Side-chain changes in a minibinder against bacterial L-asparaginase 1

The starting design was a 66-residue minibinder that laid its first strand along a strand of bacterial L-asparaginase 1 and rested its helix against a neighboring target helix. All structures and binding outcomes described here were computed, and none was measured.

Target sequence: MRHLTLITTGGTIEKTFNESSGAMENTHSVLPRMLRRIRLVDTRVNVIELMSKDSLLMTDDDRRRIADAVHAAGGGPGLVTESTGIVVLHGTDTLALTGEALHARFPEPRVPIILTGAMRPFEMTRSDALQNLTESLFAAGVLGPGVYCVAHGRALPFPGVEKDREARTFARRAGA

Starting binder sequence: NGILFFMWRVTEIDDPNAIVKARLVPASDPDLVTAEALAASERFMRRFMKRLRKLLREQEEAKRKQ

Binder residues Leu4, Phe6, Trp8 and Val10 formed backbone hydrogen bonds with target Val45, Val47 and Glu49. On one side of this pairing, binder Ile3, Phe5 and Met7 covered a hydrophobic patch around target Pro32, Leu35 and Val45. On the other, binder Met45 and Phe48 met target Ile48. Each mutant was built on and compared with the template, the best design up to that point. All changes were in the binder.

The first mutant, Leu55Arg + Lys63Glu, altered two helix residues. Leu55 lay against target Asp68 and His71, while Lys63 formed a salt bridge with target Asp61 but sat near the like-charged Arg64. The mutant scored level with the template and was not kept. Arg55 added a salt bridge to target Asp68 but approached Arg105, and Glu63 lost the Asp61 pairing, so electrostatic gains and losses may have canceled.

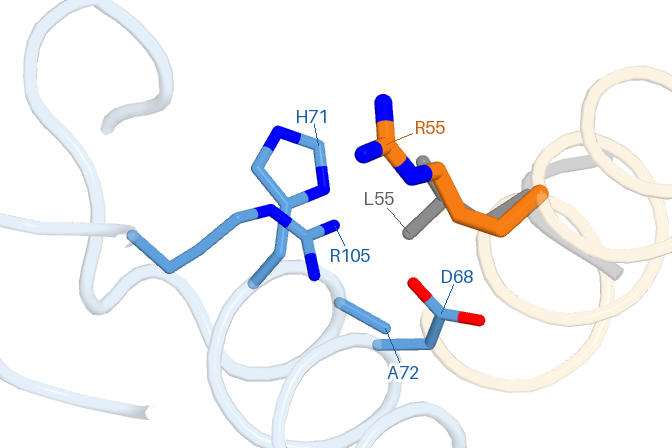
Leu55Arg is shown with the old side chain in gray, the new one in orange, and target Asp68, His71, Ala72 and Arg105 in blue. Dashes in these pictures mark polar contacts in a single prediction; the text counts only contacts that most of the models share.

Val10Ser replaced a strand residue that hydrogen-bonded to the backbone of target Glu49 and leaned on Leu50. It was predicted to impair binding. Serine lost both interactions and only grazed Glu49, suggesting that the branched, nonpolar valine helped hold this end of the strand in place.

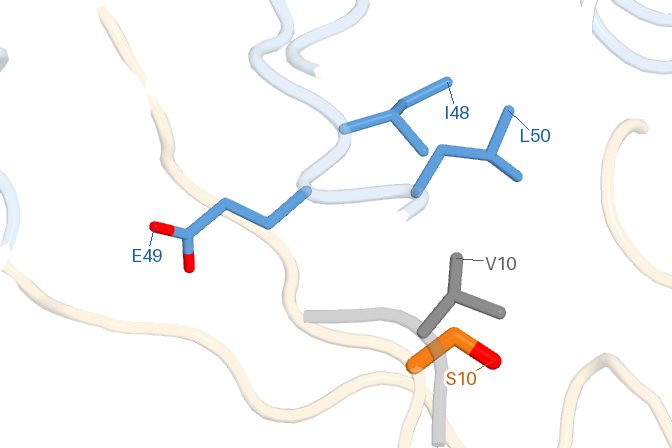
Val10Ser is shown with target Ile48, Glu49 and Leu50.

Asn1Asp changed the N-terminal residue, whose backbone hydrogen-bonded to target Arg39. This mutant scored far above the template and took its place. Asp1 itself made only marginal contact with Arg39. Elsewhere, binder Met7 reached target Leu31 and binder Asp15 paired with target Arg64 and Arg65, although some packing against target arginines was lost. Attraction to the arginine-rich region around Arg39 may have contributed, but the local contacts did not explain so large a gain.

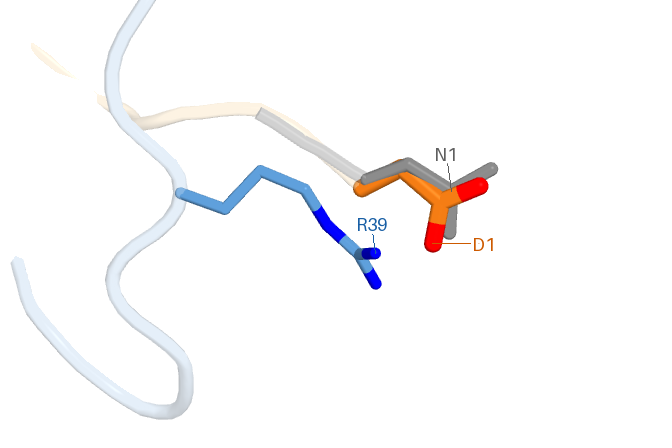
Asn1Asp is shown with target Arg39.

In Pro26Ala + Arg51Asn, the proline of the second strand had no stable target contact, whereas the helix arginine touched target Ala72 and hydrogen-bonded to its backbone. The pair was computed to be favorable and joined Asp1 in the template. Asn51 preserved both interactions and added contact with target Leu79. Near position 26, binder Asp29 gained a salt bridge to target Arg36, against which binder Phe5 also settled again. Removing proline may have let the adjoining loop adjust, but neither change was tested alone.

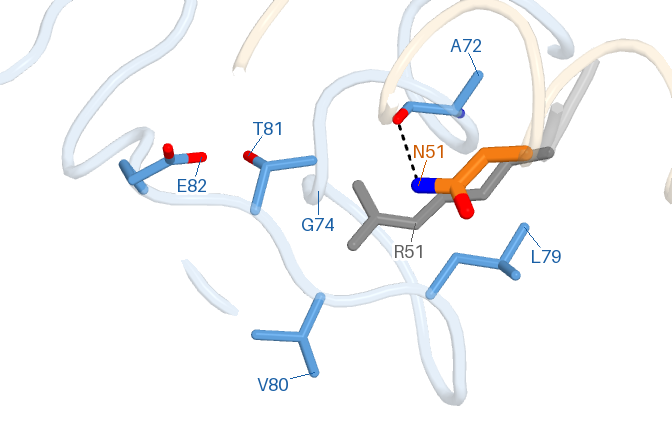
Arg51Asn is shown with target Ala72, Gly74, Leu79, Val80, Thr81 and Glu82.

Leu4Pro altered the loop residue that rested on target Arg44 and paired with the backbone of Val45. Predicted binding was essentially unchanged, and the template stayed. Proline gave up the Arg44 contact but retained the backbone hydrogen bond, which was probably the more important interaction.

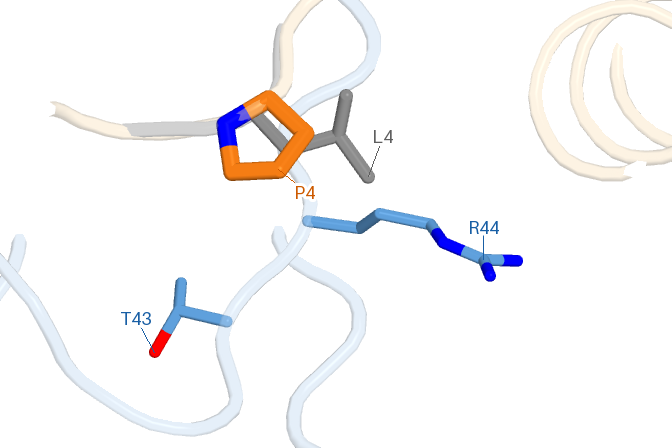
Leu4Pro is shown with target Thr43 and Arg44.

Gln59Glu put an acid in place of a helix amide that hydrogen-bonded to target Asp68. The change was computed to be neutral and was not retained. The hydrogen bond gave way to neighboring negative charges, perhaps tolerated because this edge of the interface was open to solvent.

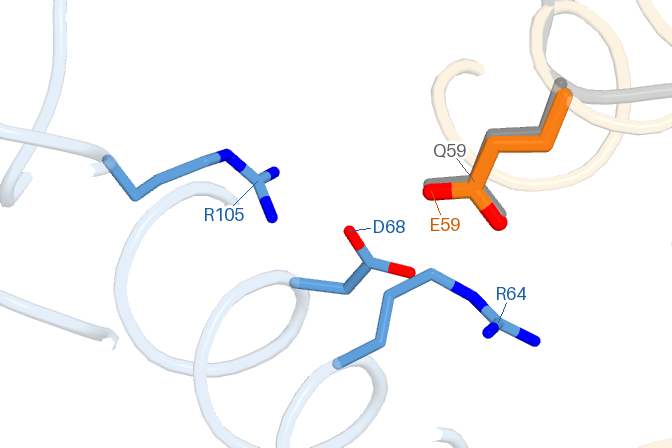
Gln59Glu is shown with target Arg64, Asp68 and Arg105.

Leu4Ala + Ala37Ile shortened the leucine lying on target Arg44 and enlarged a helix residue that only brushed the same arginine. The mutant was inferior by the score. Ala4 added a backbone hydrogen bond to target Thr43, and Ile37 contacted target Met1 and Arg44. However, binder Ile3 left target Leu35, and binder Phe44 left target Ile48. The redistributed bulk may have shifted the binder away from more useful hydrophobic contacts.

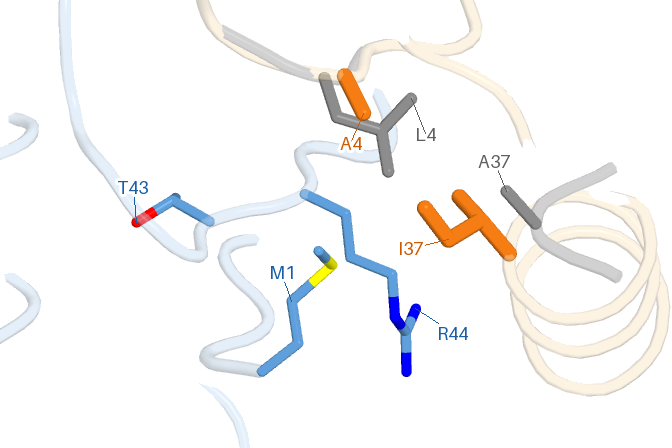
Leu4Ala + Ala37Ile is shown with target Met1, Thr43 and Arg44.

Asp15Tyr + Phe48Trp changed a loop residue salt-bridged to target Arg65 and a helix residue nestled among target Ile48, Ala69, Ala72 and Ala73. It scored about the same as the template, which was retained. Trp48 additionally reached target Leu50 and hydrogen-bonded to the Ala69 backbone, while Tyr15 lay against Arg65 without a charge pair. The site appeared to accept a larger ring, with any benefit possibly offset by the lost salt bridge.

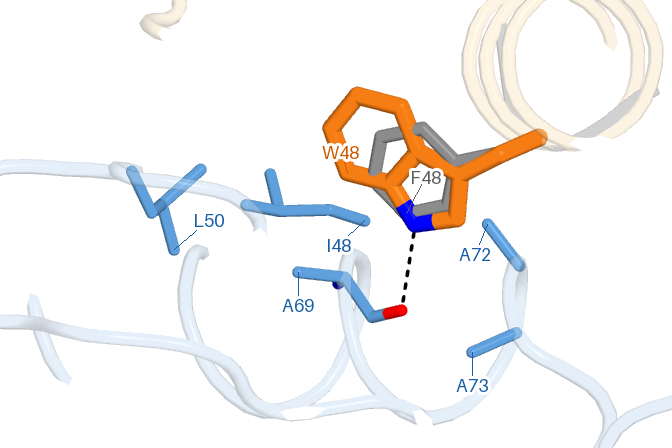
Phe48Trp is shown with target Ile48, Leu50, Ala69, Ala72 and Ala73.

Lys54Glu reversed the charge of a helix residue in glancing contact with target Leu79. The reversal was computed to be unfavorable. Glu54 had no persistent target partner, and binder Asp15 lost its salt bridge to target Arg65. The sparse contacts at position 54 offered no clear explanation.

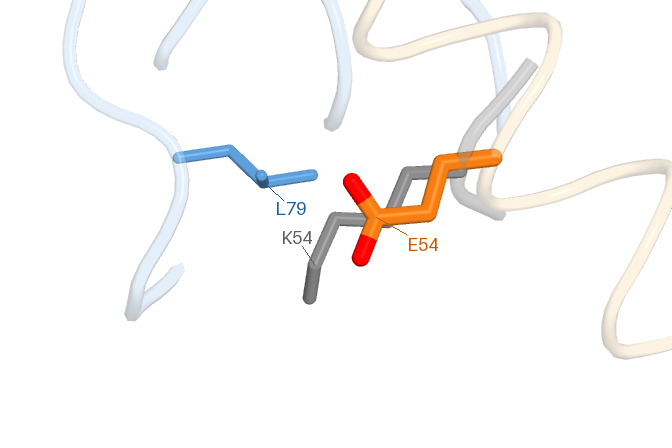
Lys54Glu is shown with target Leu79.

Phe6Ile + Val25Asn involved both binder strands. Phe6 made backbone hydrogen bonds with target Val45 and Val47, and Val25 scarcely reached target Glu49. The mutant scored far below the template. Ile6 kept the backbone bonds and Asn25 hydrogen-bonded to Glu49, but binder Phe5 lost its packing with target Val45, as did binder Val10 with target Glu49 and Leu50. One or both original side chains may have supported the fold beneath the pairing strand.

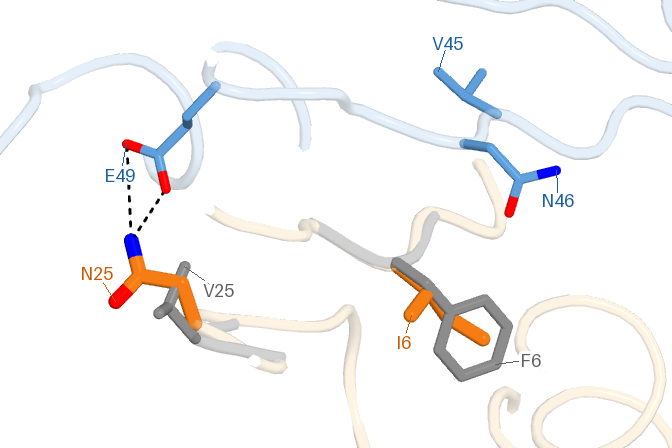
Phe6Ile + Val25Asn is shown with target Val45, Asn46 and Glu49.

Phe44Asp removed from the helix a ring that contacted target Thr5, Asn46, Ile48 and Thr81. The result was neither superior nor inferior by the score, and phenylalanine was kept. Asp44 formed a salt bridge with target Arg44, which plausibly compensated for the lost packing on this largely polar surface.

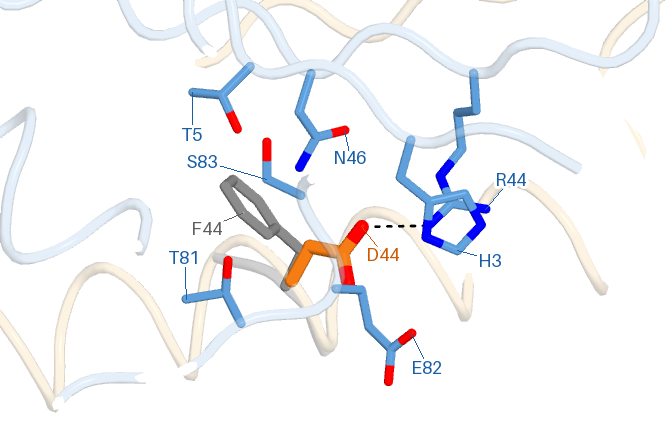
Phe44Asp is shown with target His3, Thr5, Arg44, Asn46, Thr81, Glu82 and Ser83.

Asp1Thr exchanged the terminal acid, which lightly touched target Arg39, for an uncharged residue. Binding was predicted to be impaired. Thr1 found no lasting contact, and binder Val10 and Ile13 lost packing farther along the interface. Together with the asparagine comparison, this suggested that aspartate's charge was useful even without a direct salt bridge.

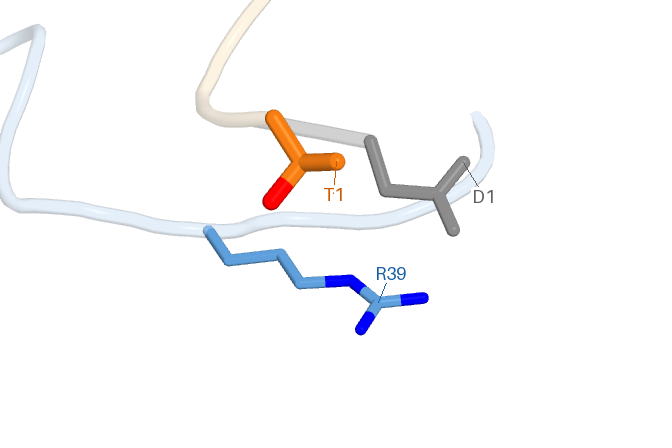
Asp1Thr is shown with target Arg39.

Ile3Val + Gln59Glu trimmed a loop residue lying among target Leu35, Ile38, Leu40 and Val45, and replaced the glutamine bonded to target Asp68. This mutant scored on a par with the template and was set aside. Val3 kept Leu35, Leu40 and the backbone bond to Ile38, which apparently sufficed, while Glu59 again sat near Asp68.

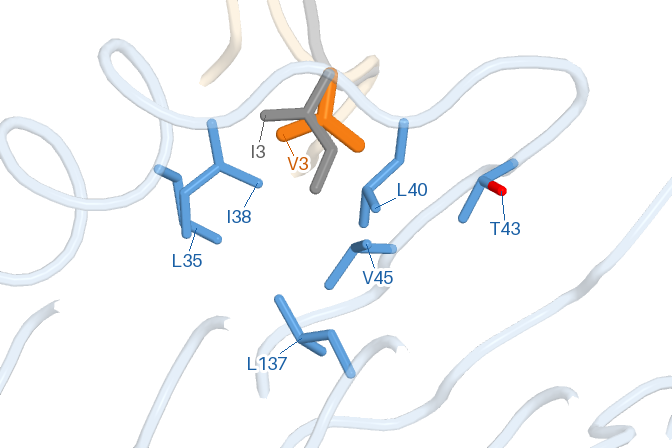
Ile3Val is shown with target Leu35, Ile38, Leu40, Thr43, Val45 and Leu137.

In Phe5Leu + Phe44Trp, the first ring had covered target Pro32, Leu35, Arg36 and Val45, and the second target Thr5, Asn46, Ile48 and Thr81. The combination was computed to be strongly unfavorable. Leu5 no longer reached Pro32 or Arg36, and Trp44 lost Thr81. Because position 44 had tolerated aspartate, the missing ring at position 5 was a plausible cause, although crowding by tryptophan could not be excluded.

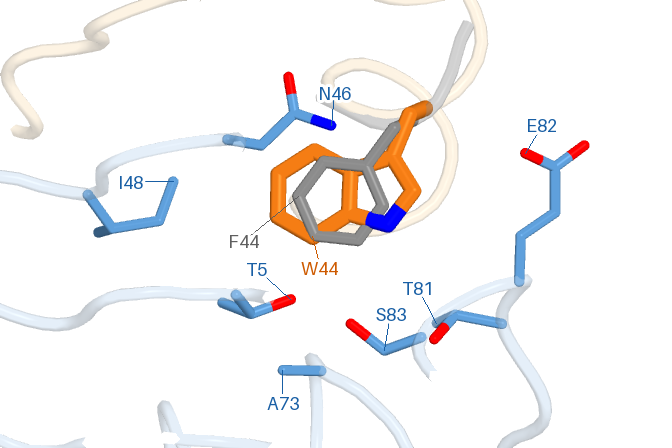
Phe44Trp is shown with target Thr5, Asn46, Ile48, Ala73, Thr81, Glu82 and Ser83.

Asp1Glu + Leu55Ile lengthened the acid near target Arg39 and reshaped the helix residue touching target Asp68, His71, Ala72 and Leu79. It scored below the template. Both new residues kept the same partners, so their contacts did not account for the decline, but binder Val10 lost packing and binder Asp15 its salt bridge. Either the longer acid or isoleucine's lower helix propensity could have been responsible.

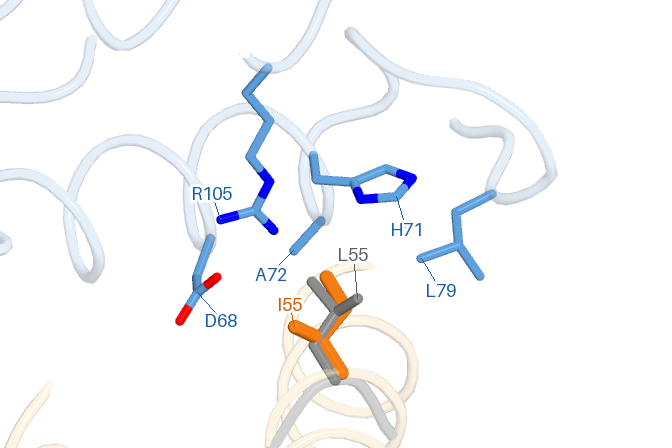
Leu55Ile is shown with target Asp68, His71, Ala72, Leu79 and Arg105.

Leu52Lys introduced a positive charge at a helix position resting against target Asp68. The change was predicted to impair binding. Lys52 touched target Asp68 and Ala72 without forming a salt bridge, and binder Met7 and Val10 lost some of their earlier contacts. An unpaired charge in a partly enclosed position may have disturbed the fit.

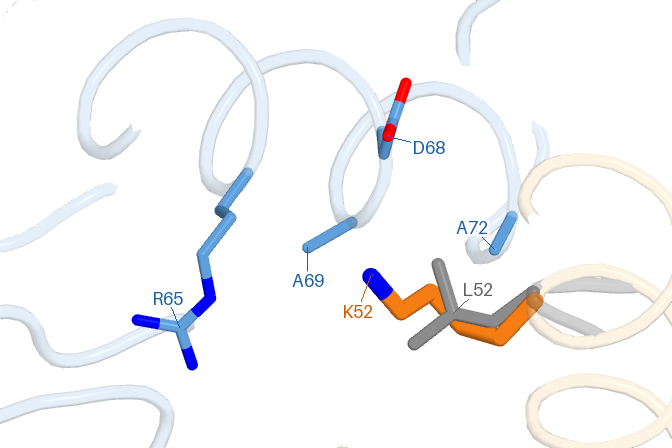
Leu52Lys is shown with target Arg65, Asp68, Ala69 and Ala72.

Asp1Glu + Val25Asn changed residues in faint contact with target Arg39 and Glu49, respectively. By the score, it was inferior to the template. Glu1 still only skimmed Arg39, and Asn25 again hydrogen-bonded to Glu49 while binder Val10 lost its packing. Both mutants containing Asn25 had declined, as had both containing Glu1, but neither change was isolated.

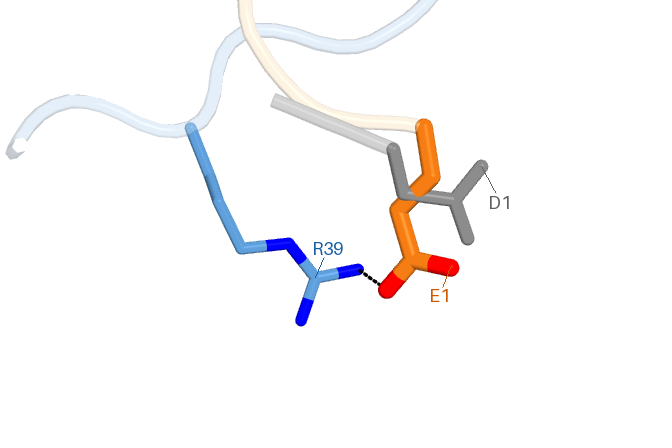
Asp1Glu is shown with target Arg39.

The best design overall was Asn1Asp + Pro26Ala + Arg51Asn. It scored far above the starting design, and its interface was predicted with confidence.

Final binder sequence: DGILFFMWRVTEIDDPNAIVKARLVAASDPDLVTAEALAASERFMRRFMKNLRKLLREQEEAKRKQ

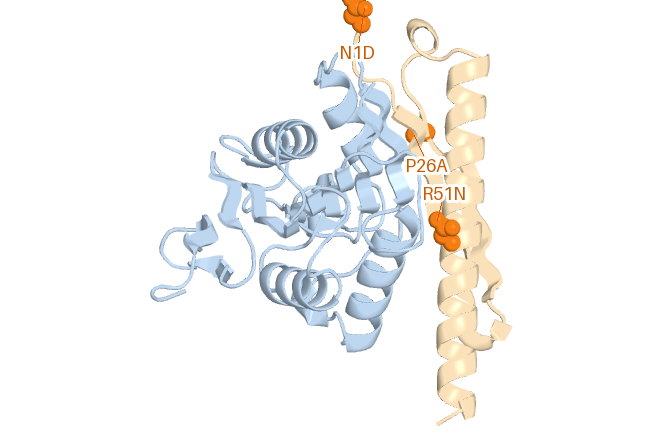
The final complex is shown with the target in pale blue, the binder in pale orange, and the side chains that differ from the start as orange spheres.

Taken together, the predictions favored a binder strand paired with target Val45 through Glu49 and flanked by nonpolar side chains. These were isoleucine or valine at binder position 3, Phe5 and Met7 over the patch around target Pro32 and Leu35, and Val10 against target Leu50. On the binder helix, they favored an aromatic ring at position 48 beside target Ile48 and Ala69, and Leu52 against target Asp68. Position 44 accepted phenylalanine or aspartate, and position 59 glutamine or glutamate. At the rim, the preferred design placed Asp1, Asp15 and Asp29 near target arginines, and it carried Ala26 and Asn51 as a pair. The predictions argued against serine at binder position 10, lysine at 52, glutamate at 54 and replacement of Asp1. Less certainly, since these changes came in pairs, they also argued against shrinking Phe5, enlarging Ala37 or replacing Phe6 and Val25, even where a new hydrogen bond appeared.